The target is holo-[acyl-carrier-protein] synthase from Eubacteriales, the enzyme that attaches a phosphopantetheine arm to acyl carrier protein. The binder is a nanobody of 118 residues. All structures and binding effects here are computed rather than measured, and may be mistaken.

Target sequence: MLAGLCRATAIPATRRATGCSVLALNQRGSAMIEIGTDLVLVSRMEKSLQIPGFAERVFSQPERAYCKTTESFAGIFAAKEAYYKALGTGLQLPLNALTVLHDDRGKPYFDGKRSAKLSISHDGDYAVATVLLLE

Starting nanobody: QVQLVESGGGLVQAGGSLRLSCAASGSTFSIYLMGWYRQAPGKQRDFLAVIYSDGDTYYADSVKGRFTISRDNAKNTAYLQMNSLKVEDTAVYYCAALYEGQLGQIYWGQGTQVTVSS

This is the structural model for those sequences.
């Protein structure tokens, strides 16, 4: 069971009980959780970054300042794709309206999206991102 | 996916003008960024211009001020207006399309020859 998750059943409200809280059945409620994951081939990011204007349209200024390698750009792109996969809407342009930031320890998170949890990993030629939306 | 066909190439004297067209089919044209590239014999394919789906444009320094990229979404067509042509502009010109959400997948036309004579 994920942290903060129960079954997809409602947590019961307290009810007047004959004799007490018996009417307040503690049914385990569930939060709706959506998941998205995305895999990005770094060499494809390299090709796209060579197109004038692409980086500015896809990545916000803080993201462009943070990224020092093509791998970093690929990870952030994967995060954005994973976010929209979790939403189920398909990609929403402009992609630079969604910003991935990093805390003091280097952990990625979406700016202003507290209900979205993000992890990014890199291995060889790929970046992967997973997003959980907690509602 | 998207299929691209260039037209409008040919022979032109230095100082002259040509307008290239790129007709797109097989997919929704309005979501693609459209670009023009060229390749002279024995050289690598060079970027010239790009127009994004919202109309933003970017140009290579070598053609800025002389070439203009445009698009007509109703006709599924991108254009390259080439003015003040020089012999150095002689090349095969290629149309390109890319969707911002599909990294590294560039669709190419077959190319159209432009020859600038002195």
């Amino acid at each position: 069971m994920l942290a903060g998750l129960c079954r997809a059943t409602a947590i019961p409200a307290t009810r007047r009980a004959t004799g007490c809280s018996v009417l307040a059945l503690n049914q385990r409620g569930s939060a709706m959780i959506e998941i998205g994951t995305d895999l990005v081939l770094v060499s494809r990011m390299e090709k796209s970054l060579q197109i004038p204007g692409f980086a500015e349209r896809v990545f916000s200024q803080p993201e462009r300042a943070y990224c020092k390698t093509t791998e970093s750009f690929a990870g952030i792109f994967a995060a954005k794709e994973a976010y929209y996969k979790a939403l189920g809407t398909g990609l929403q342009l402009p992609l630079n309206a969604l910003t991935v930031l990093h805390d003091d320890r280097g952990k990625p998170y979406f700016d202003g999206k507290r209900s979205a949890k993000l992890s990014i990993s890199h291995d060889g030629d790929y970046a992967v991102a997973t997003v959980l939306l907690l509602e | 996916q998207v299929q691209l066909v260039e037209s409008g190439g040919g022979l032109v004297q230095a100082g002259g003008s040509l307008r290239l067209s790129c007709a797109a089919s097989g997919s929704t044209f309005s979501i693609y960024l459209m670009g023009w590239y060229r390749q002279a014999p024995g050289k690598q394919r060079d970027f010239l211009a790009v127009i994004y789906s919202d109309g933003d444009t970017y140009y290579a320094d070598s053609v800025k001020g002389r070439f203009t990229i445009s698009r007509d979404n109703a006709k599924n067509t991108a254009y390259l207006q080439m003015n003040s042509l020089k012999v150095e502009d002689t090349a095969v010109y290629y149309c390109a399309a890319l969707y911002e959400g599909q990294l590294g997948q560039i669709y190419w036309g077959q190319g159209t020859q432009v020859t600038v004579s002195s």

Numbering runs sequentially along each chain, not by an antibody scheme. The site includes a target loop, Ile51, Pro52 and Gly53, with helical Phe54 and Arg57 just beyond it. Nearby is a largely hydrophobic patch formed by Val40 on a strand and Arg44, Met45, Phe54 and Phe77 on helices. The nanobody's CDR2 meets the loop and Arg57, its framework Phe47 rests on Pro52, and its CDR3 reaches the patch.

Trial 1 puts histidine in place of the nanobody's Tyr58 in CDR2, and lysine in place of Leu98 and arginine in place of Gln105 in CDR3. Tyr58 lies against target Pro52 and Gly53, Leu98 touches target Ile51, and Gln105 has no steady partner. Think of these edits as roughly neutral for predicted binding, so the starting design stays. His58 keeps both contacts, suggesting that another flat ring can serve, and Lys98 touches target Ile51 and Phe54. Arg105 sits near the like charge of target Arg44, and the nanobody's Gly104 loses its backbone hydrogen bond to target Ser48. Gains and losses may cancel.

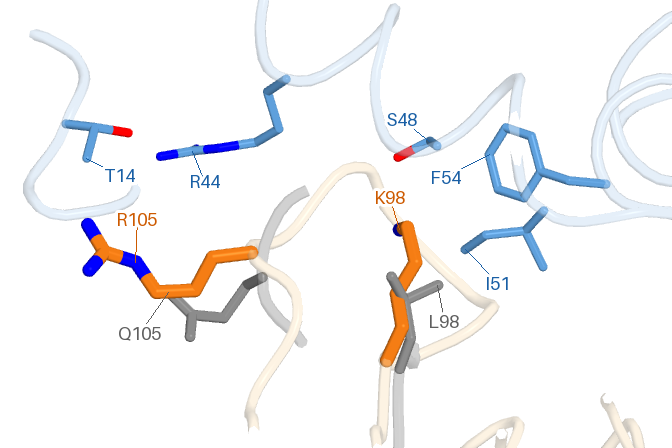
Lys98 and Arg105 near target Arg44, Ser48, Ile51 and Phe54, with old side chains gray, new ones orange and target residues blue. Dashes in these pictures mark polar contacts in a single prediction; the description keeps to bonds found in a majority of the models.

Trial 2 edits CDR2, with phenylalanine in place of Tyr52, isoleucine in place of Asp54 and leucine in place of Tyr58. Tyr52 hydrogen-bonds to the backbone of target Pro52 and Phe54 and presses against Gly53 and Arg57. Asp54 forms a salt bridge with that arginine, and Tyr58 covers the loop. The modeled variant appears to impair binding severely, and no reliable pose emerges. Removing a hydroxyl, a charge and a ring together probably strips too much from CDR2.

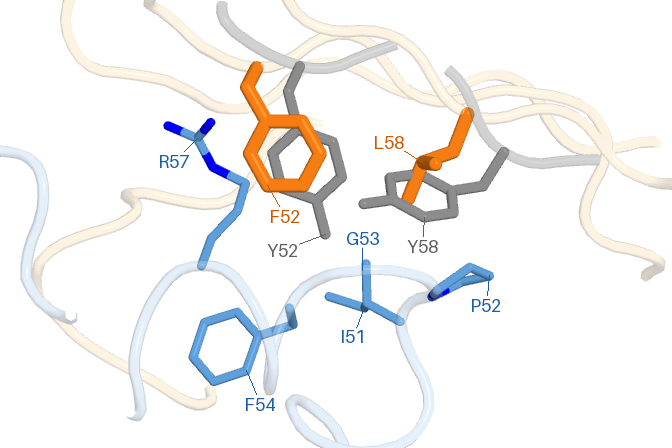
Phe52 and Leu58 beside target Pro52, Gly53, Phe54 and Arg57.

Trial 3 puts serine in place of Tyr52, proline in place of Tyr58 and alanine in place of Leu98, all residues that touch the target loop. The computed verdict is strongly detrimental, with no trustworthy placement. All three side chains shrink, likely leaving the loop uncovered, and proline may also distort the nanobody's backbone.

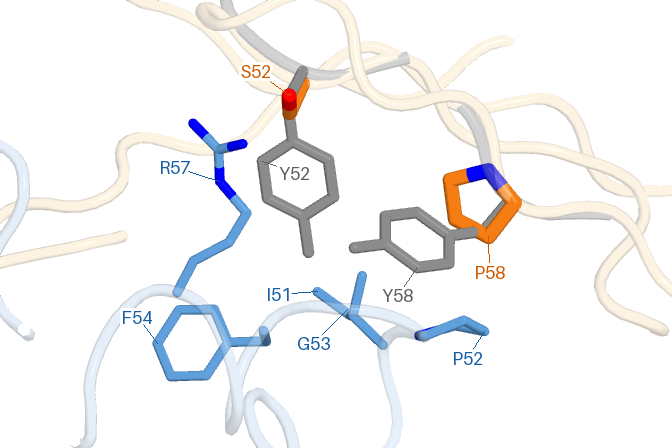
Ser52 and Pro58, overlaid on the earlier pose, with target Ile51 to Phe54 and Arg57.

Trial 4 puts leucine in place of Tyr58, on the loop, and methionine in place of Leu103, the CDR3 residue touching all five members of the patch. What this variant does to predicted binding, relative to the best design so far, is reduce it sharply. The model finds no dependable pose. Methionine preserves hydrophobic character, so the lost ring is the likelier cause, though neither edit is tested alone.

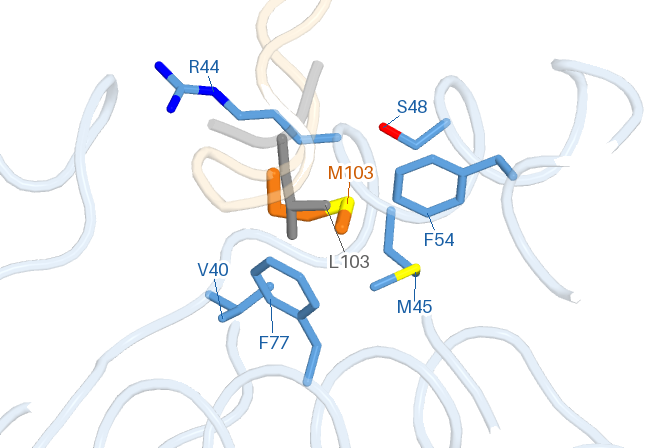
Met103 among target Val40, Arg44, Met45, Phe54 and Phe77.

Trial 5 puts alanine in place of Val50, phenylalanine in place of Tyr52 and tyrosine in place of Asp54. Val50 only grazes target Ile51 and Pro52, while the other two supply backbone hydrogen bonds and a salt bridge. Think of this as a major downgrade to modeled binding, with the pose left uncertain. Phenylalanine cannot make those hydrogen bonds and tyrosine cannot replace the charge, so lost polar contacts are a plausible cause.

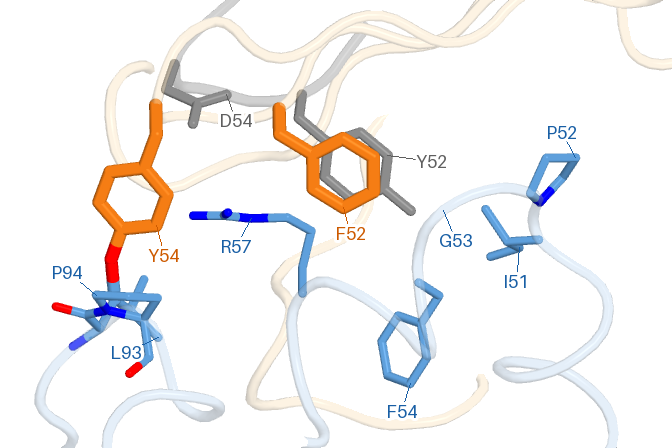
Phe52 and Tyr54 near target Pro52, Gly53, Phe54 and Arg57.

Trial 6 puts aspartate in place of Tyr52, tryptophan in place of Asp56 and isoleucine in place of Leu98. Tyr52 and Leu98 meet the loop, and Asp56 makes another salt bridge to target Arg57. In the model, this appears to weaken binding greatly. The nanobody shifts, with Asp52 merely touching target Arg57, Trp56 on Gly53 and Ile98 on Ile51. New contacts with target Leu93 and Leu95 apparently cannot repay the lost salt bridge and the lost hydrogen bonds to the loop and target Ser48.

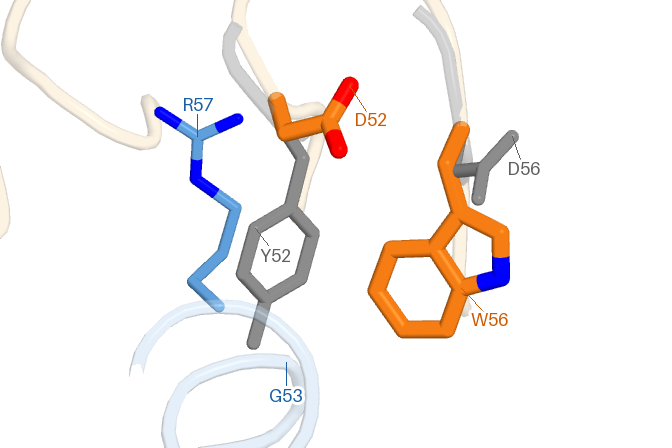
Asp52 and Trp56 with target Gly53 and Arg57, the old binder overlaid on the new pose.

Trial 7 puts glutamine in place of Tyr52, tyrosine in place of Asp54 and tryptophan in place of Leu103, residues that respectively meet the loop, target Arg57 and the patch. The predicted verdict is heavily detrimental, and no convincing pose results. Tryptophan may be too bulky for the patch, but the CDR2 losses could suffice.

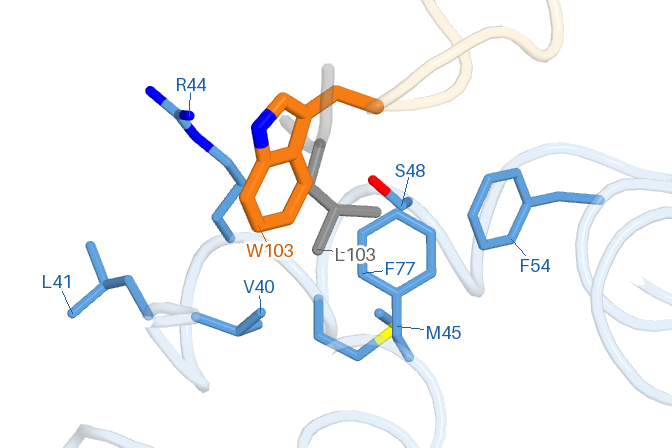
Trp103 with target Val40, Arg44, Met45, Phe54 and Phe77.

Trial 8 puts tryptophan in place of Asp56, phenylalanine in place of Leu103 and aspartate in place of Gly104. The old residues provide a salt bridge to target Arg57, packing in the patch and the hydrogen bond to target Ser48. What the variant does to expected binding is reduce it. The pose moves, and Trp56 lies on target Gly53, Glu56 and Arg57. Phe103 sits outside the patch, against target Lys47 and Ile51, while Asp104 has no lasting contact. The larger CDR3 side chains may not fit the original position.

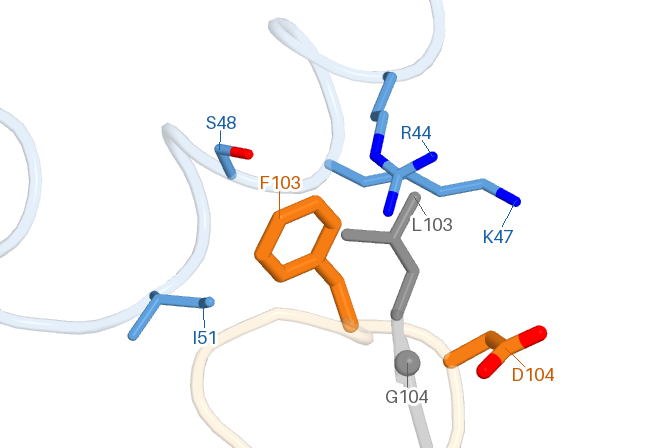
Phe103 and Asp104 near target Arg44, Lys47, Ser48 and Ile51, the old binder overlaid on the new pose.

Trial 9 puts glutamate in place of Asp56, a partner of target Arg57, and proline in place of Leu103, in the patch. Think of this pair as an upgrade to predicted binding, and both edits carry forward. Glu56 keeps the salt bridge, and Pro103 sits on target Met45, Phe54 and Phe77, while the nanobody's Leu98 leaves target Ile51. The contacts alone do not explain the gain. Proline may stiffen CDR3 in a suitable shape while still offering a nonpolar surface.

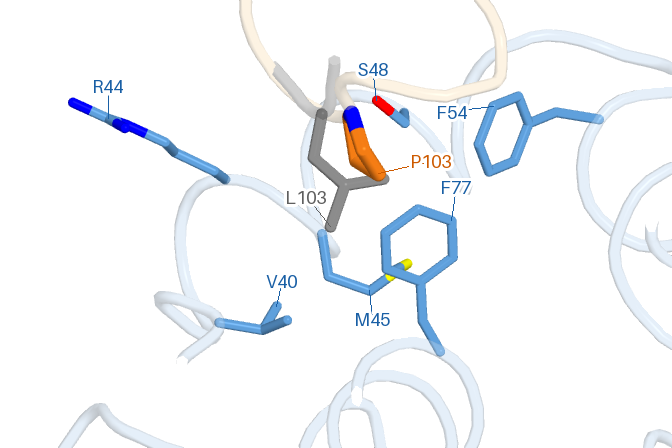
Pro103 with target Val40, Arg44, Met45, Phe54 and Phe77.

Trial 10 puts aspartate back in place of Glu56, serine in place of Leu98 and alanine in place of Gly101. Glu56 pairs with target Arg57, Leu98 now touches target Phe54, and Gly101 brushes target Phe77, Glu81 and Leu91. The modeled combination appears to enhance binding and becomes the best design so far. Asp56 retains the salt bridge, Ser98 just reaches target Ile51, and Ala101 lightly touches target Phe54, Val58, Phe77, Leu91, Leu93 and Leu95. The nanobody's Leu33, Val50 and Gln102 settle onto target Ile51, Pro52 and Phe77 respectively, although its Glu100 loses a salt bridge to Arg57. Less bulk at 98 and a methyl group in a hydrophobic hollow may allow a closer fit.

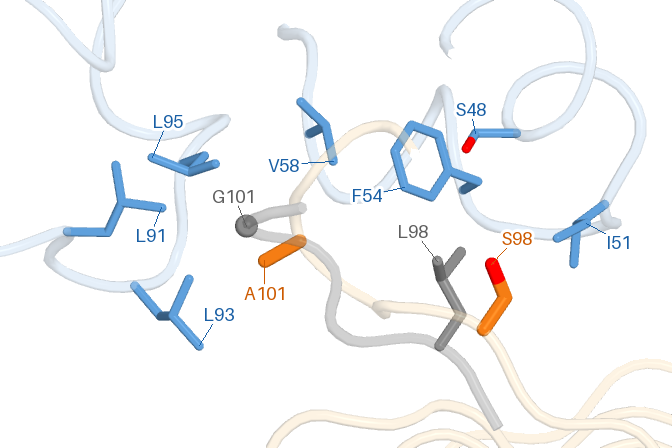
Ala101 and Ser98 with target Ile51, Phe54, Val58, Leu91, Leu93 and Leu95.

Trial 11 puts isoleucine in place of Val50 and glycine in place of Tyr58, both of which rest on target Pro52. The computed verdict is strongly detrimental, without a credible pose, so the trial 10 design stays. Glycine leaves nothing to cover the loop, and isoleucine's extra carbon probably cannot compensate.

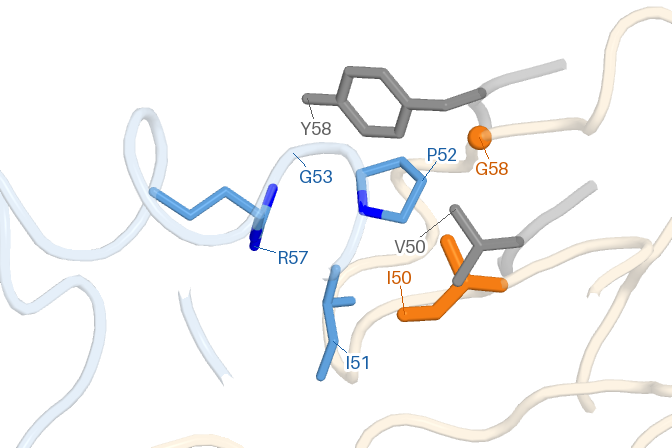
Ile50 and Gly58 beside target Ile51, Pro52, Gly53 and Arg57.

Trial 12 puts arginine in place of Tyr52, asparagine in place of Tyr58 and arginine in place of Tyr99. The first two tyrosines hold the loop, and the third skims target Phe54. What this does to predicted binding is cut it steeply, leaving the placement unresolved. Both rings on the loop are gone, and added positive charge may repel target Arg57.

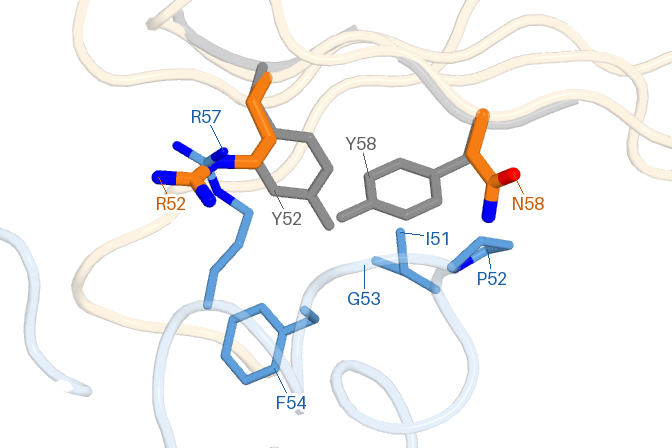
Arg52 and Asn58, overlaid on the earlier pose, with target Ile51 to Phe54 and Arg57.

Trial 13 puts serine in place of Tyr58, on the loop, and aspartate in place of Gly104, the partner of target Ser48. Think of these as a large downgrade to computed binding, with no firm pose. Serine's hydroxyl is probably no substitute for a ring, and aspartate may crowd the close backbone approach.

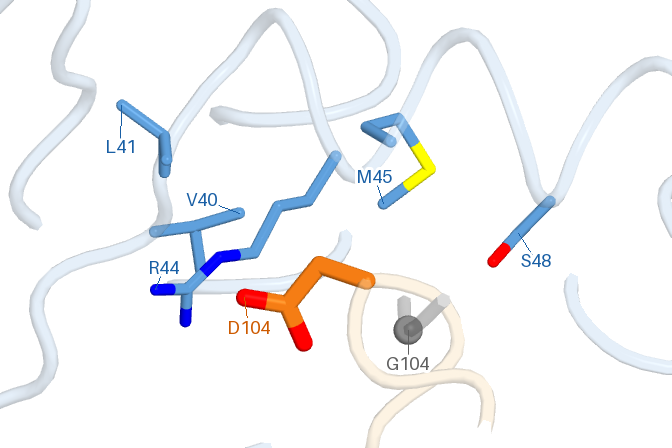
Asp104 near target Val40, Arg44, Met45 and Ser48.

Trial 14 puts asparagine in place of Tyr58, alanine in place of Gly104 and lysine in place of Ile106. These residues meet target Pro52 and Gly53, Ser48, and Ile51 respectively. As modeled, the edits appear to impair binding badly, and no reliable arrangement is found. Two packing residues on the loop turn polar, which could explain the result whatever alanine does.

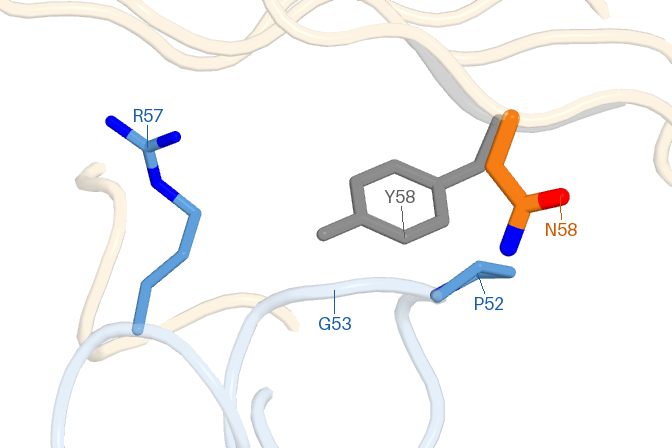
Asn58, overlaid on the earlier pose, with target Pro52, Gly53 and Arg57.

Trial 15 puts isoleucine in place of Val50, valine in place of Tyr52 and arginine in place of Pro103. The first two contact the loop, and Pro103 now lies on target Arg44, Met45 and Phe77. The predicted verdict is severely detrimental, with the pose undetermined. Valine cannot make the tyrosine's hydrogen bonds, and arginine likely suits neither the hydrophobic patch nor the charge of target Arg44.

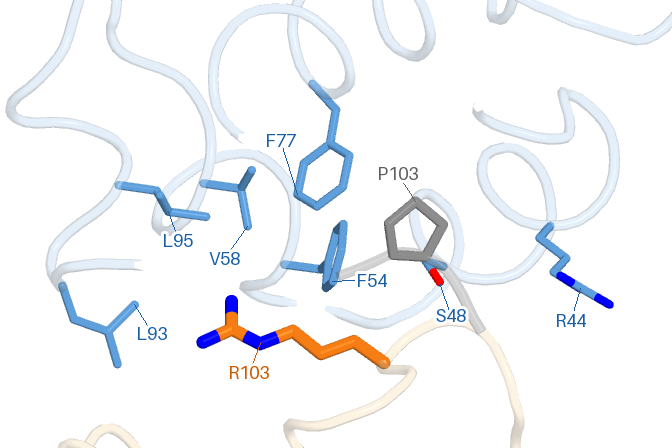
Arg103, overlaid on the earlier pose, with target Arg44, Ser48, Phe54 and Phe77.

The best design overall comes from trial 10, with serine in place of Leu98, alanine in place of Gly101 and proline in place of Leu103. It is predicted to bind far better than the start, and its interface is modeled with confidence.

Final nanobody: QVQLVESGGGLVQAGGSLRLSCAASGSTFSIYLMGWYRQAPGKQRDFLAVIYSDGDTYYADSVKGRFTISRDNAKNTAYLQMNSLKVEDTAVYYCAASYEAQPGQIYWGQGTQVTVSS

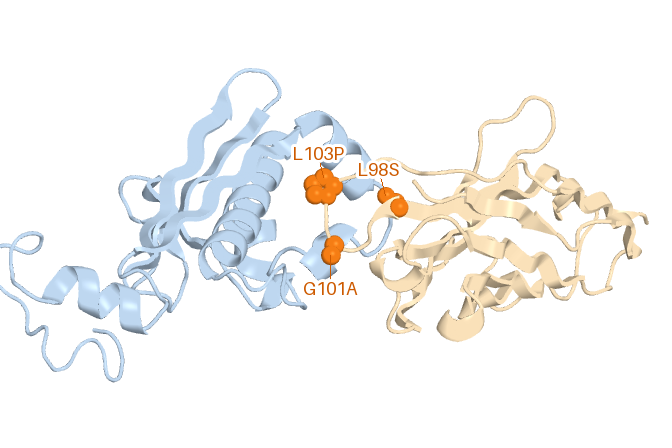
The final complex, with the target pale blue, the binder pale orange and side chains that differ from the start as orange spheres.

The predictions favor a nanobody that covers the target's Ile51 to Gly53 loop with rings and nonpolar side chains. Tyr52 offers both packing and hydrogen bonds to the target backbone, and position 58 seems to need a flat ring, tyrosine or histidine. Leu33, Phe47, Val50 and Ile106 complete that cover. Asp54 and an acid at 56 pair with target Arg57. In CDR3, the predictions favor small residues at 98 and 101, Gln102 against target Phe77, compact proline at 103 in the patch, and glycine at 104 beside target Ser48.

They disfavor replacing Tyr52, removing the ring at 58, trading the acids for hydrophobic residues, putting bulk or positive charge at 103, and adding a side chain at 104. Every trial combines edits, so these preferences are inferred from patterns rather than isolated effects.